# A minibinder against a bacterial lactoylglutathione lyase family enzyme

The target was a bacterial enzyme of the catechol 2,3-dioxygenase-like lactoylglutathione lyase family, possibly a single domain of it. The site comprised a helical face and the adjoining strands.

Target sequence: MLDHVSITVDDLDAAVRFYDAVLGELGHERVSSTGSAAGYGPRNSPDDDTHCYLSIVLGSPAPDDRHWAFRAGARADVVRFHALAMVNGGSDDGGVDERPEYHPGYFSAFVRDPSGNRLEAVHHRLCSG

Starting binder, 63 residues: SSNSMSFDRAVDVLFRAIKEFGFSPEERRRLIELLARRAEGSERAMKRFEEFKRRLEEEAARQ

Folding the sequences together gives this model.
Amino acid sequence: MLDHVSITVDDLDAAVRFYDAVLGELGHERVSSTGSAAGYGPRNSPDDDTHCYLSIVLGSPAPDDRHWAFRAGARADVVRFHALAMVNGGSDDGGVDERPEYHPGYFSAFVRDPSGNRLEAVHHRLCSG
Amino acid sequence: SSNSMSFDRAVDVLFRAIKEFGFSPEERRRLIELLARRAEGSERAMKRFEEFKRRLEEEAARQ
Repeated sequence: MLDHVSITVDDLDAAVRFYDAVLGELGHERVSSTGSAAGYGPRNSPDDDTHCYLSIVLGSPAPDDRHWAFRAGARADVVRFHALAMVNGGSDDGGVDERPEYHPGYFSAFVRDPSGNRLEAVHHRLCSG
Repeated sequence: SSNSMSFDRAVDVLFRAIKEFGFSPEERRRLIELLARRAEGSERAMKRFEEFKRRLEEEAARQ
């Protein structure tokens, strides 16, 4: 569905500290870094177009209520994502909870990055360990 | 400052999550370790962290 997403931040060093922690916990490593951008996860190429890549780009952010949701492999990863965000320069924007209005077992948390961009981590499966 | 308030909020979030949603002993240990690393070098944060651990032990004893 998505090839990539770009998130604009106003302090790249603060953003790298934040995204390394929260995305690393979800299994996504930083694979590129420049003076103006950082990249997470594998990029698409002429030989492999099956990935969705995240770019963190220095610029003038205009945060609002729009958010990006990251899939978590376990409910504990949602909890860790939320806590890591808060201790790495982000903030709480919706506590860890079940949200059964979406479906049974929908388990998620919302945070803001240091530039105010809204993020969600979500786990869907009831019986995955 | 924002760091001390952020740590206090993280403690409360983790305690509520462990109490309400339950996790394996290994998962709980890893969640607790996250806060331990962040509390290092701050007497205030260490005090909050030790209270958090005590509260978790009390909650586990009720099961």

All structures and outcomes here came from computational prediction, and none was measured in the laboratory.

The target helix presented nonpolar A76, V79, A83, L84, M86 and V87, interspersed with R75, R80 and H82, while the strands contributed V96, D97, E98 and F107. The starting binder met this surface with helix 1, helix 2 and the loop between them. Each round was made from, and compared with, the current lead.

## Binder positions around the target helix

In round 1, predicted binding with R30T and L31V worsened sharply. Binder R30 had sat near the like charge of target R80, and L31 had rested against target V79 and R80. The variant could not be placed reliably, so any relief of repulsion was apparently outweighed by the cost of shorter side chains.

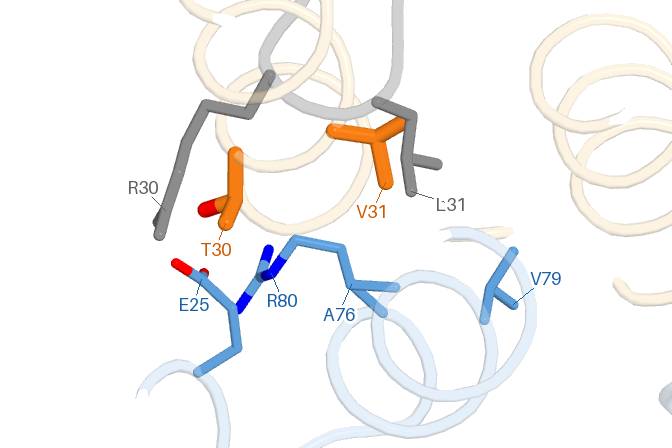
Binder L31V and R30T near target E25, A76, V79 and R80, with old side chains gray, new ones orange and target residues blue. These views use one predicted model apiece and draw its polar contacts as dashes; the text goes by what most predictions agree on, which may be fewer bonds.

In round 2, modelled binding after A10E and L31I was far worse than that of the current lead, and no dependable pose emerged. Binder A10, in helix 1, had faced target A83. Burying a carboxylate there was plausibly costly, although the replacement at 31 was not tested separately.

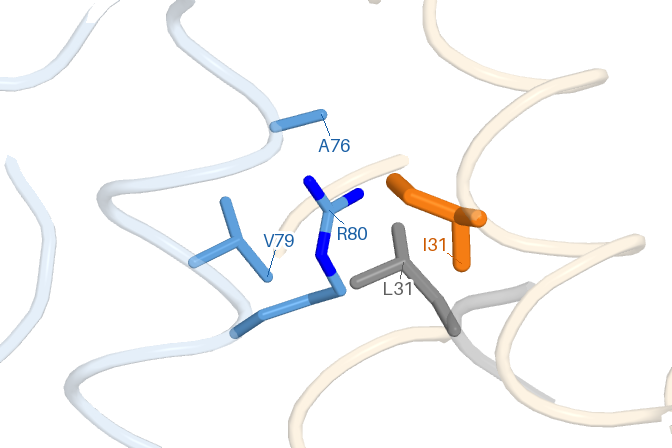
Binder L31I beside target A76, V79 and R80.

With S42N and A45R in round 3, the binder was predicted to bind more readily, and it became the current lead. Neither position, in a loop and in helix 3 respectively, touched the target consistently before or after. The contacts did not explain the gain.

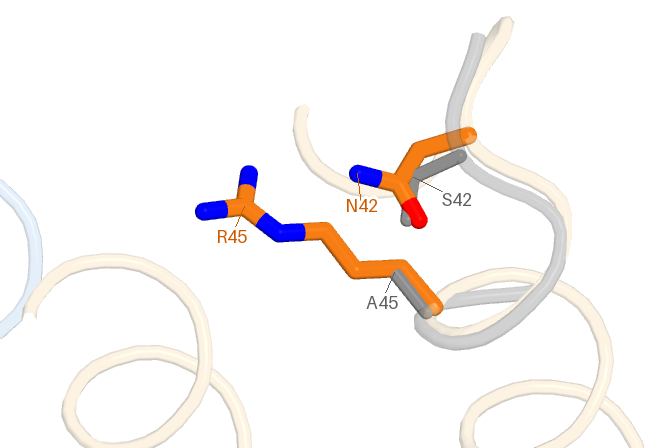
Binder S42N and A45R, with the old binder laid onto the new pose and no target residue near enough to draw.

Given R9S and L14S in round 4, the binder was expected to bind far worse. In helix 1, R9 had grazed target M86, and L14 had covered target V79 and A83. The serine variant had no well-defined placement, perhaps because small polar groups suited this nonpolar patch poorly.

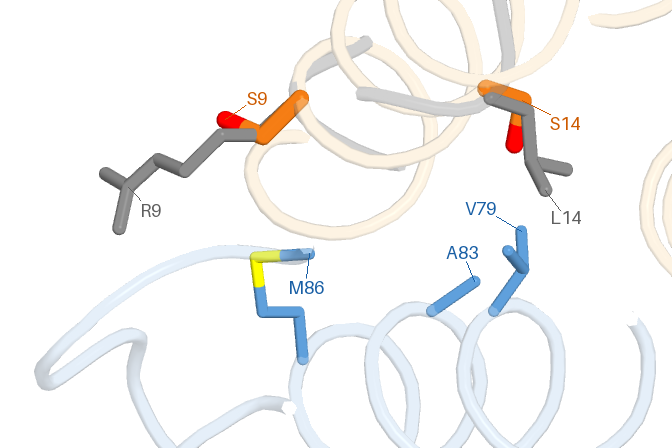
Binder L14S and R9S, laid onto the earlier pose, near target V79, A83 and M86.

In round 5, computed binding with E27H and L31M fell steeply. These helix 2 residues had lain against target A76 (E27) and target V79 and R80 (L31). The prediction did not settle on a pose, leaving the effect of each replacement unresolved.

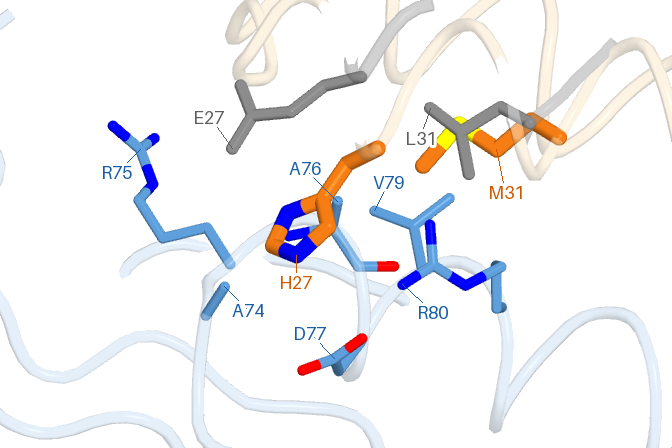
Binder L31M and E27H, laid onto the earlier pose, near target A76, V79 and R80.

In round 6, predicted binding after L31V and L34M was far below that of the current lead, again without a trustworthy pose. The binder's leucines had together spanned target V79, R80 and L84. Both replacements were hydrophobic, suggesting that shape mattered as well.

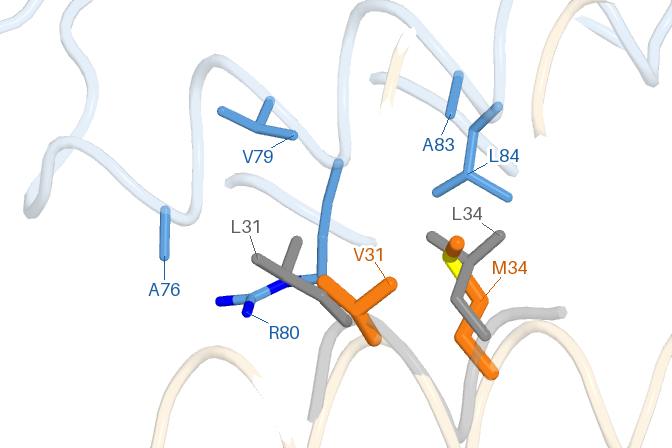
Binder L34M and L31V, laid onto the earlier pose, near target V79, R80 and L84.

## The two ends of the target helix

With R38L in round 7, the modelled binder bound much more readily and became the current lead. Binder R38, in helix 2, had contacted target V87 and hydrogen-bonded to target N88. Leucine kept only the V87 contact, presumably offering it a better nonpolar partner. Elsewhere, binder V13 reached target V96, E27 bonded to the target A76 backbone, and R30 formed a salt bridge with target D77, while L14 left target A83.

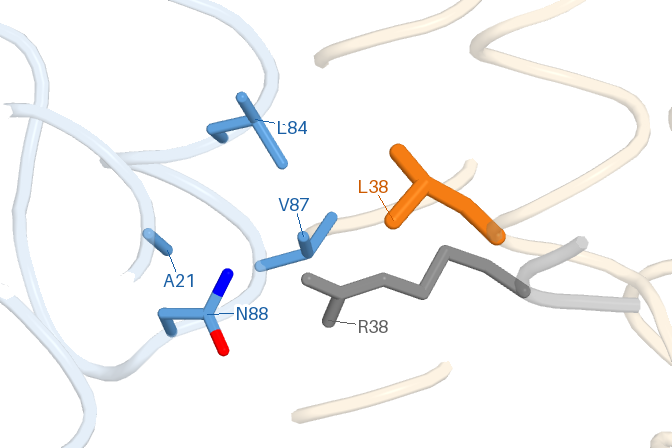
Binder R38L near target L84, V87 and N88.

In round 8, A10F and R30D were expected to make binding much weaker, and the variant's position was uncertain. Binder R30 now bridged target E25 and D77, which would tend to repel an aspartate despite the nearby target R80. Phenylalanine may also have been too bulky opposite target A83.

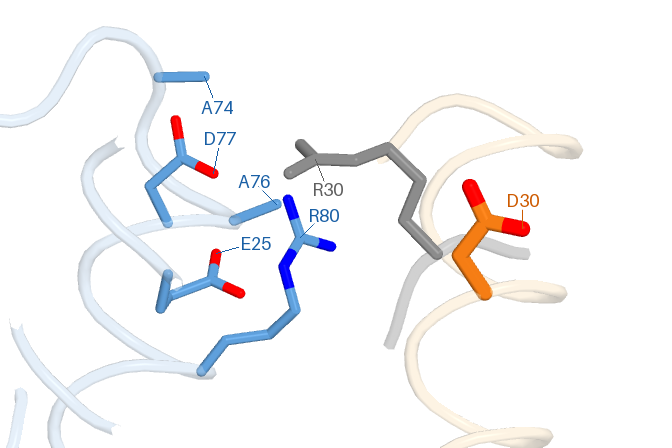
Binder R30D near target E25, D77 and R80.

In round 9, predicted binding with A10Q and R30P deteriorated greatly. Binder Q10 extended beyond target A83 to M86 and V87, but binder S6 and R9 lost their contacts with target M86. P30 rested on target R80 without the salt bridges to E25 and D77, and proline could also have distorted helix 2.

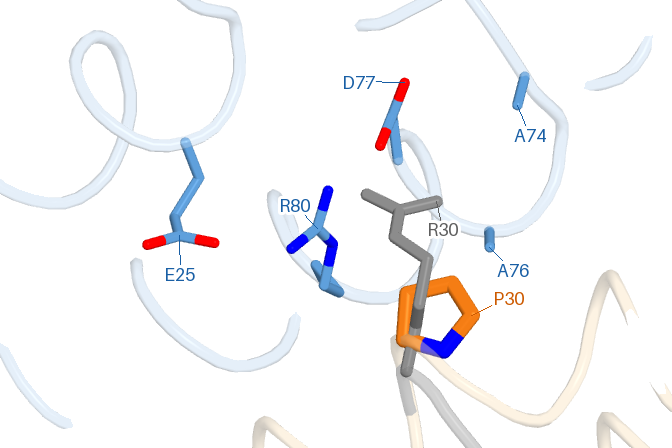
Binder R30P near target E25, D77 and R80.

## The target strands and adjoining helix

In round 10, computed binding after V13I and F21P was worse than that of the current lead. In helix 1, I13 retained target H82 but exchanged V96 for M86. Loop residue F21 had lain across target D97, E98 and F107, whereas proline made no lasting contact. Losing the aromatic ring was a plausible cause, and binder R16 also lost its bond to the target V96 backbone.

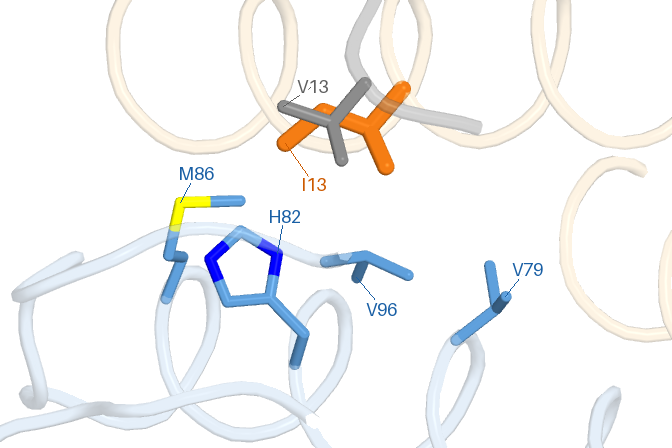
Binder V13I near target H82, M86 and V96.

With V13K and E27I in round 11, the binder was predicted to bind far less readily and could not be positioned with confidence. Lysine put a charge where valine had met target H82 and V96. Isoleucine lacked a polar side chain to continue E27's hydrogen bond with the target A76 backbone. Either change could have been responsible.

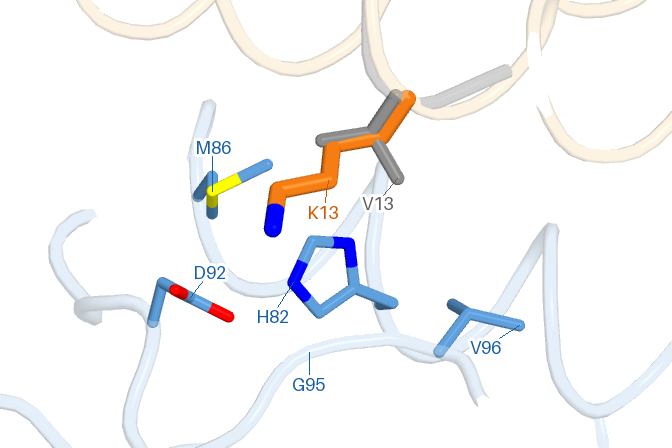
Binder V13K near target H82, M86 and V96.

Given V13L and F21Y in round 12, the binder was expected to bind much worse. Y21 preserved the phenylalanine's contacts and added hydrogen bonds to target D97 and the E98 backbone. However, L13 kept only target H82, binder R16 lost its bond to target V96, and F23 left target V79. The larger residues may have displaced their neighbours.

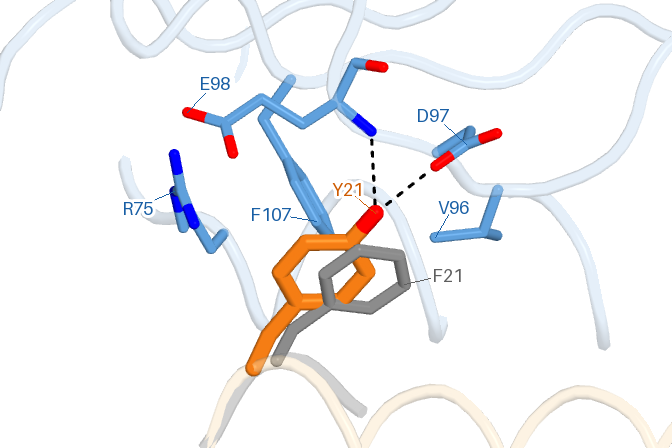
Binder F21Y near target D97, E98 and F107.

## The centre and flanks of the target helix

In round 13, predicted binding with S6G and L35F improved, and both were carried forward. In helix 1, G6 gave up serine's hydrogen bond to the target M86 backbone and only brushed M86 and V87. In helix 2, F35 reached target A83, where leucine had made no persistent contact. Binder A10 gained target M86, although R9 lost it and L14 and A17 loosened from target V79. Added nonpolar cover may have helped, but neither replacement was isolated.

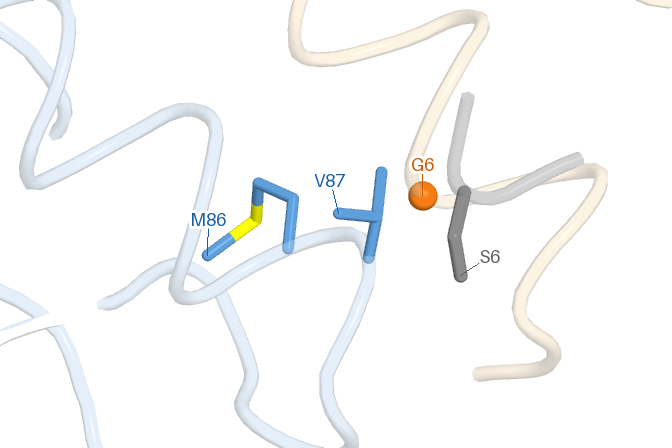
Binder S6G beside target M86 and V87.

In round 14, modelled binding after L14A and L31I was better than that of the current lead, which this variant replaced. Binder position 14 only skimmed target V79 before and after, so its bulk was probably dispensable by then. I31 kept target A76 and V79 but released R80. Binder R9 regained target M86, F23 reached target F107, and E27 bonded to the target R75 backbone. The contrast with round 2 suggested that A10E had been the liability there, or that isoleucine depended on its surroundings.

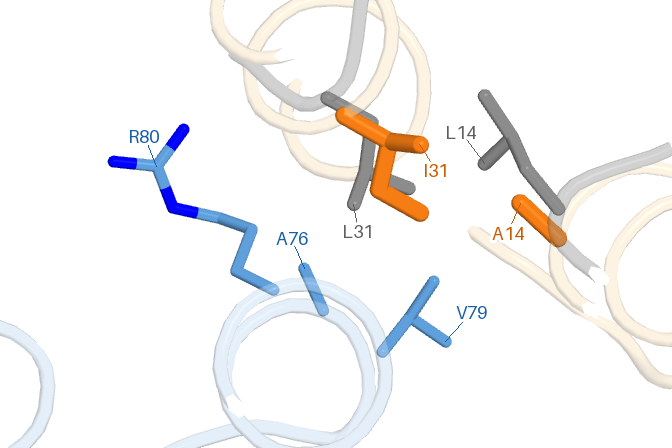
Binder L31I and L14A near target A76, V79 and R80.

With R30L and L38A in round 15, the binder was computed to bind less readily. L30 still lay against target R80 but could not pair with E25 and D77, and binder E27 lost its bonds to the target backbone. A38 still touched target V87, though with less surface to offer.

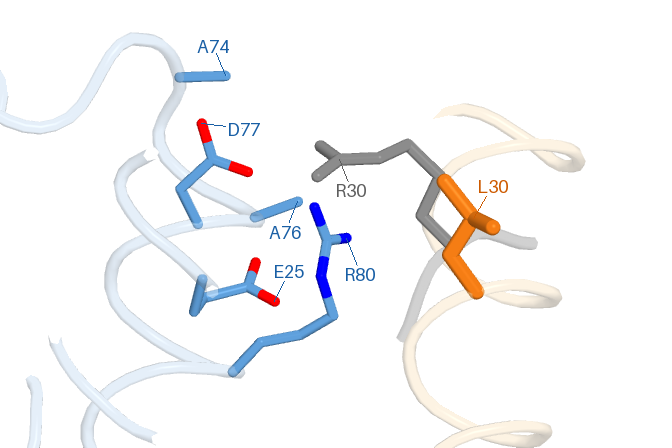
Binder R30L near target E25, D77 and R80.

Given R37Q in round 16, the binder was expected to bind about as before, and the current lead was retained. Binder R37, in helix 2, had been close to target R80, while glutamine made no regular contact. That like-charge pairing apparently cost little.

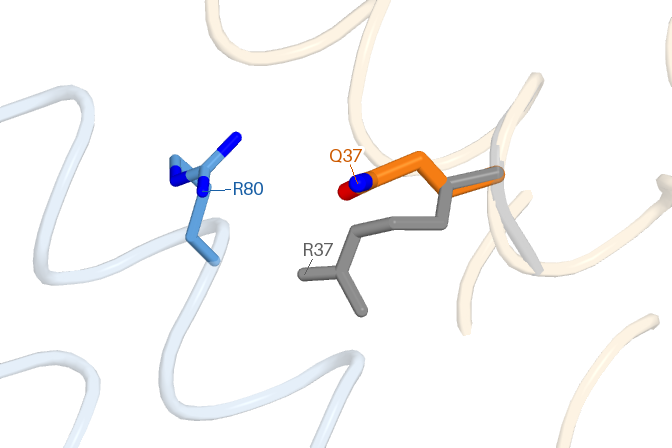
Binder R37Q near target R80.

## The binder loop and flanking helices

In round 17, predicted binding with V13L and F23P worsened. Loop residue F23 had covered target R75, A76, V79 and F107, all of which proline vacated. L13 kept target H82 but traded V96 for D92, and binder R16 lost its links to target V96 and D97. Both replacements probably weakened the hold on the strands.

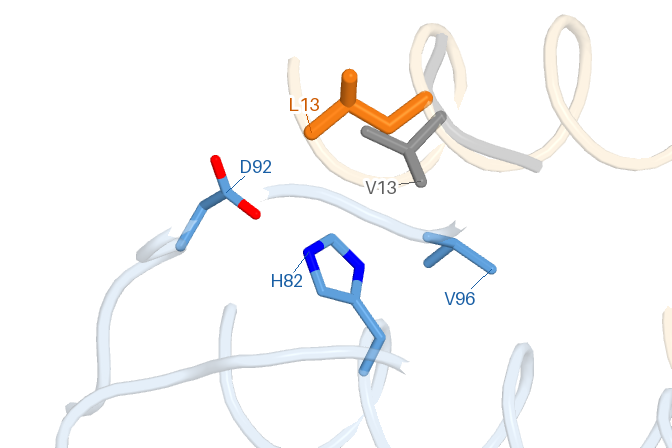
Binder V13L near target H82, D92 and V96.

In round 18, computed binding after F23Y and L34F was far worse than that of the current lead. Y23 kept target R75 and A76 but lost V79 and F107, perhaps because its hydroxyl fitted poorly between them. F34 added target A83 to its contacts with R80 and L84, yet binder E27 lost its bonds to the target backbone.

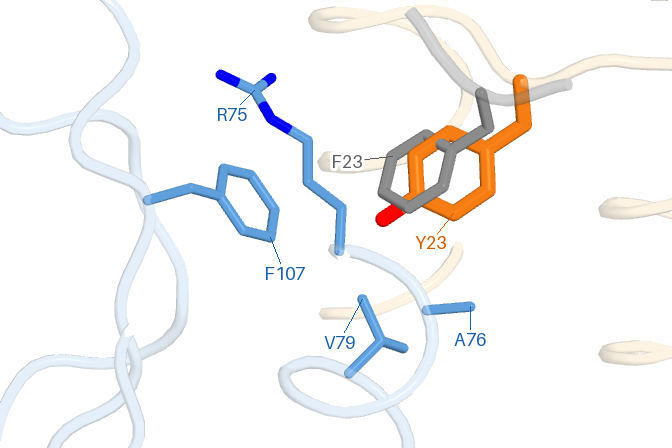
Binder F23Y near target R75, A76, V79 and F107.

With F21L and L38P in round 19, the binder was predicted to bind much less readily. L21 kept target F107 and gained a backbone hydrogen bond to target R75, but lost D97 and E98, while binder F23 left target F107. P38 still touched target V87, although proline may have strained helix 2.

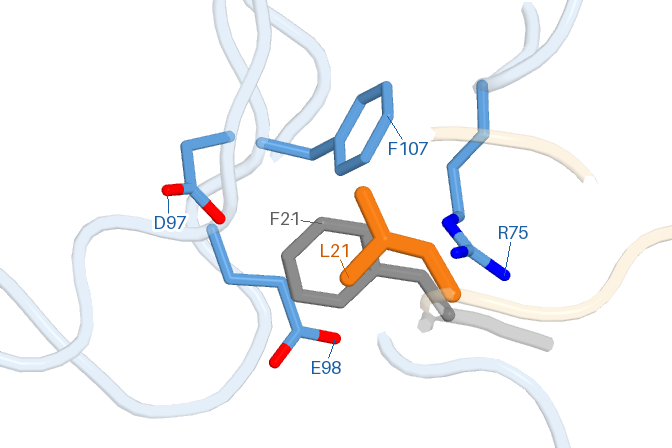
Binder F21L near target R75, D97, E98 and F107.

## The resulting interface

The best design came from round 14 and carried S6G, L14A, L31I, L35F, R38L, S42N and A45R. It was predicted to bind far better than the starting binder, with a confidently modelled interface.

Final binder: SSNSMGFDRAVDVAFRAIKEFGFSPEERRRIIELFARLAEGNERRMKRFEEFKRRLEEEAARQ

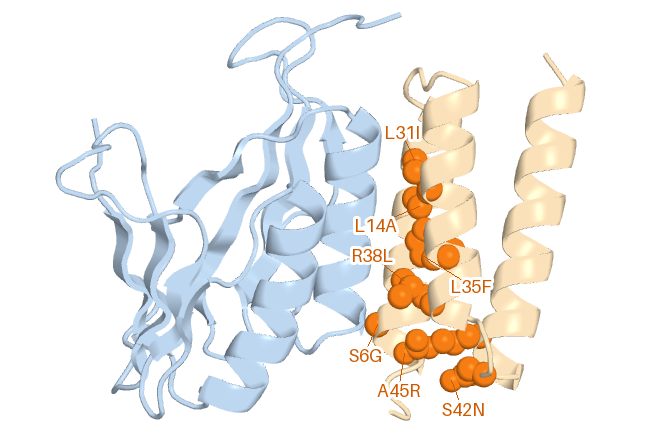
The final complex, with the target pale blue, the binder pale orange and side chains that differ from the start as orange spheres.

The predictions favored nonpolar cover along the target helix: binder I31 on A76 and V79, L34 on R80 and L84, a small A10 and an aromatic F35 on A83, and L38 on V87. Leucine at 38 was the only gain traced to a single replacement. Toward the target strands, they favored a compact V13 against H82 and V96, and phenylalanines at 21 and 23 sharing F107. Around this core, binder R9 paired with target D92, R16 with D97, and R30 with E25 and D77, while E27 bonded to the target backbone at R75 and A76.

The predictions disfavored variants with larger or charged residues at binder positions 10 and 13, other residues in place of R30 or either loop phenylalanine (even tyrosine), or proline at the interface. These were all paired replacements, so individual costs remained inferences.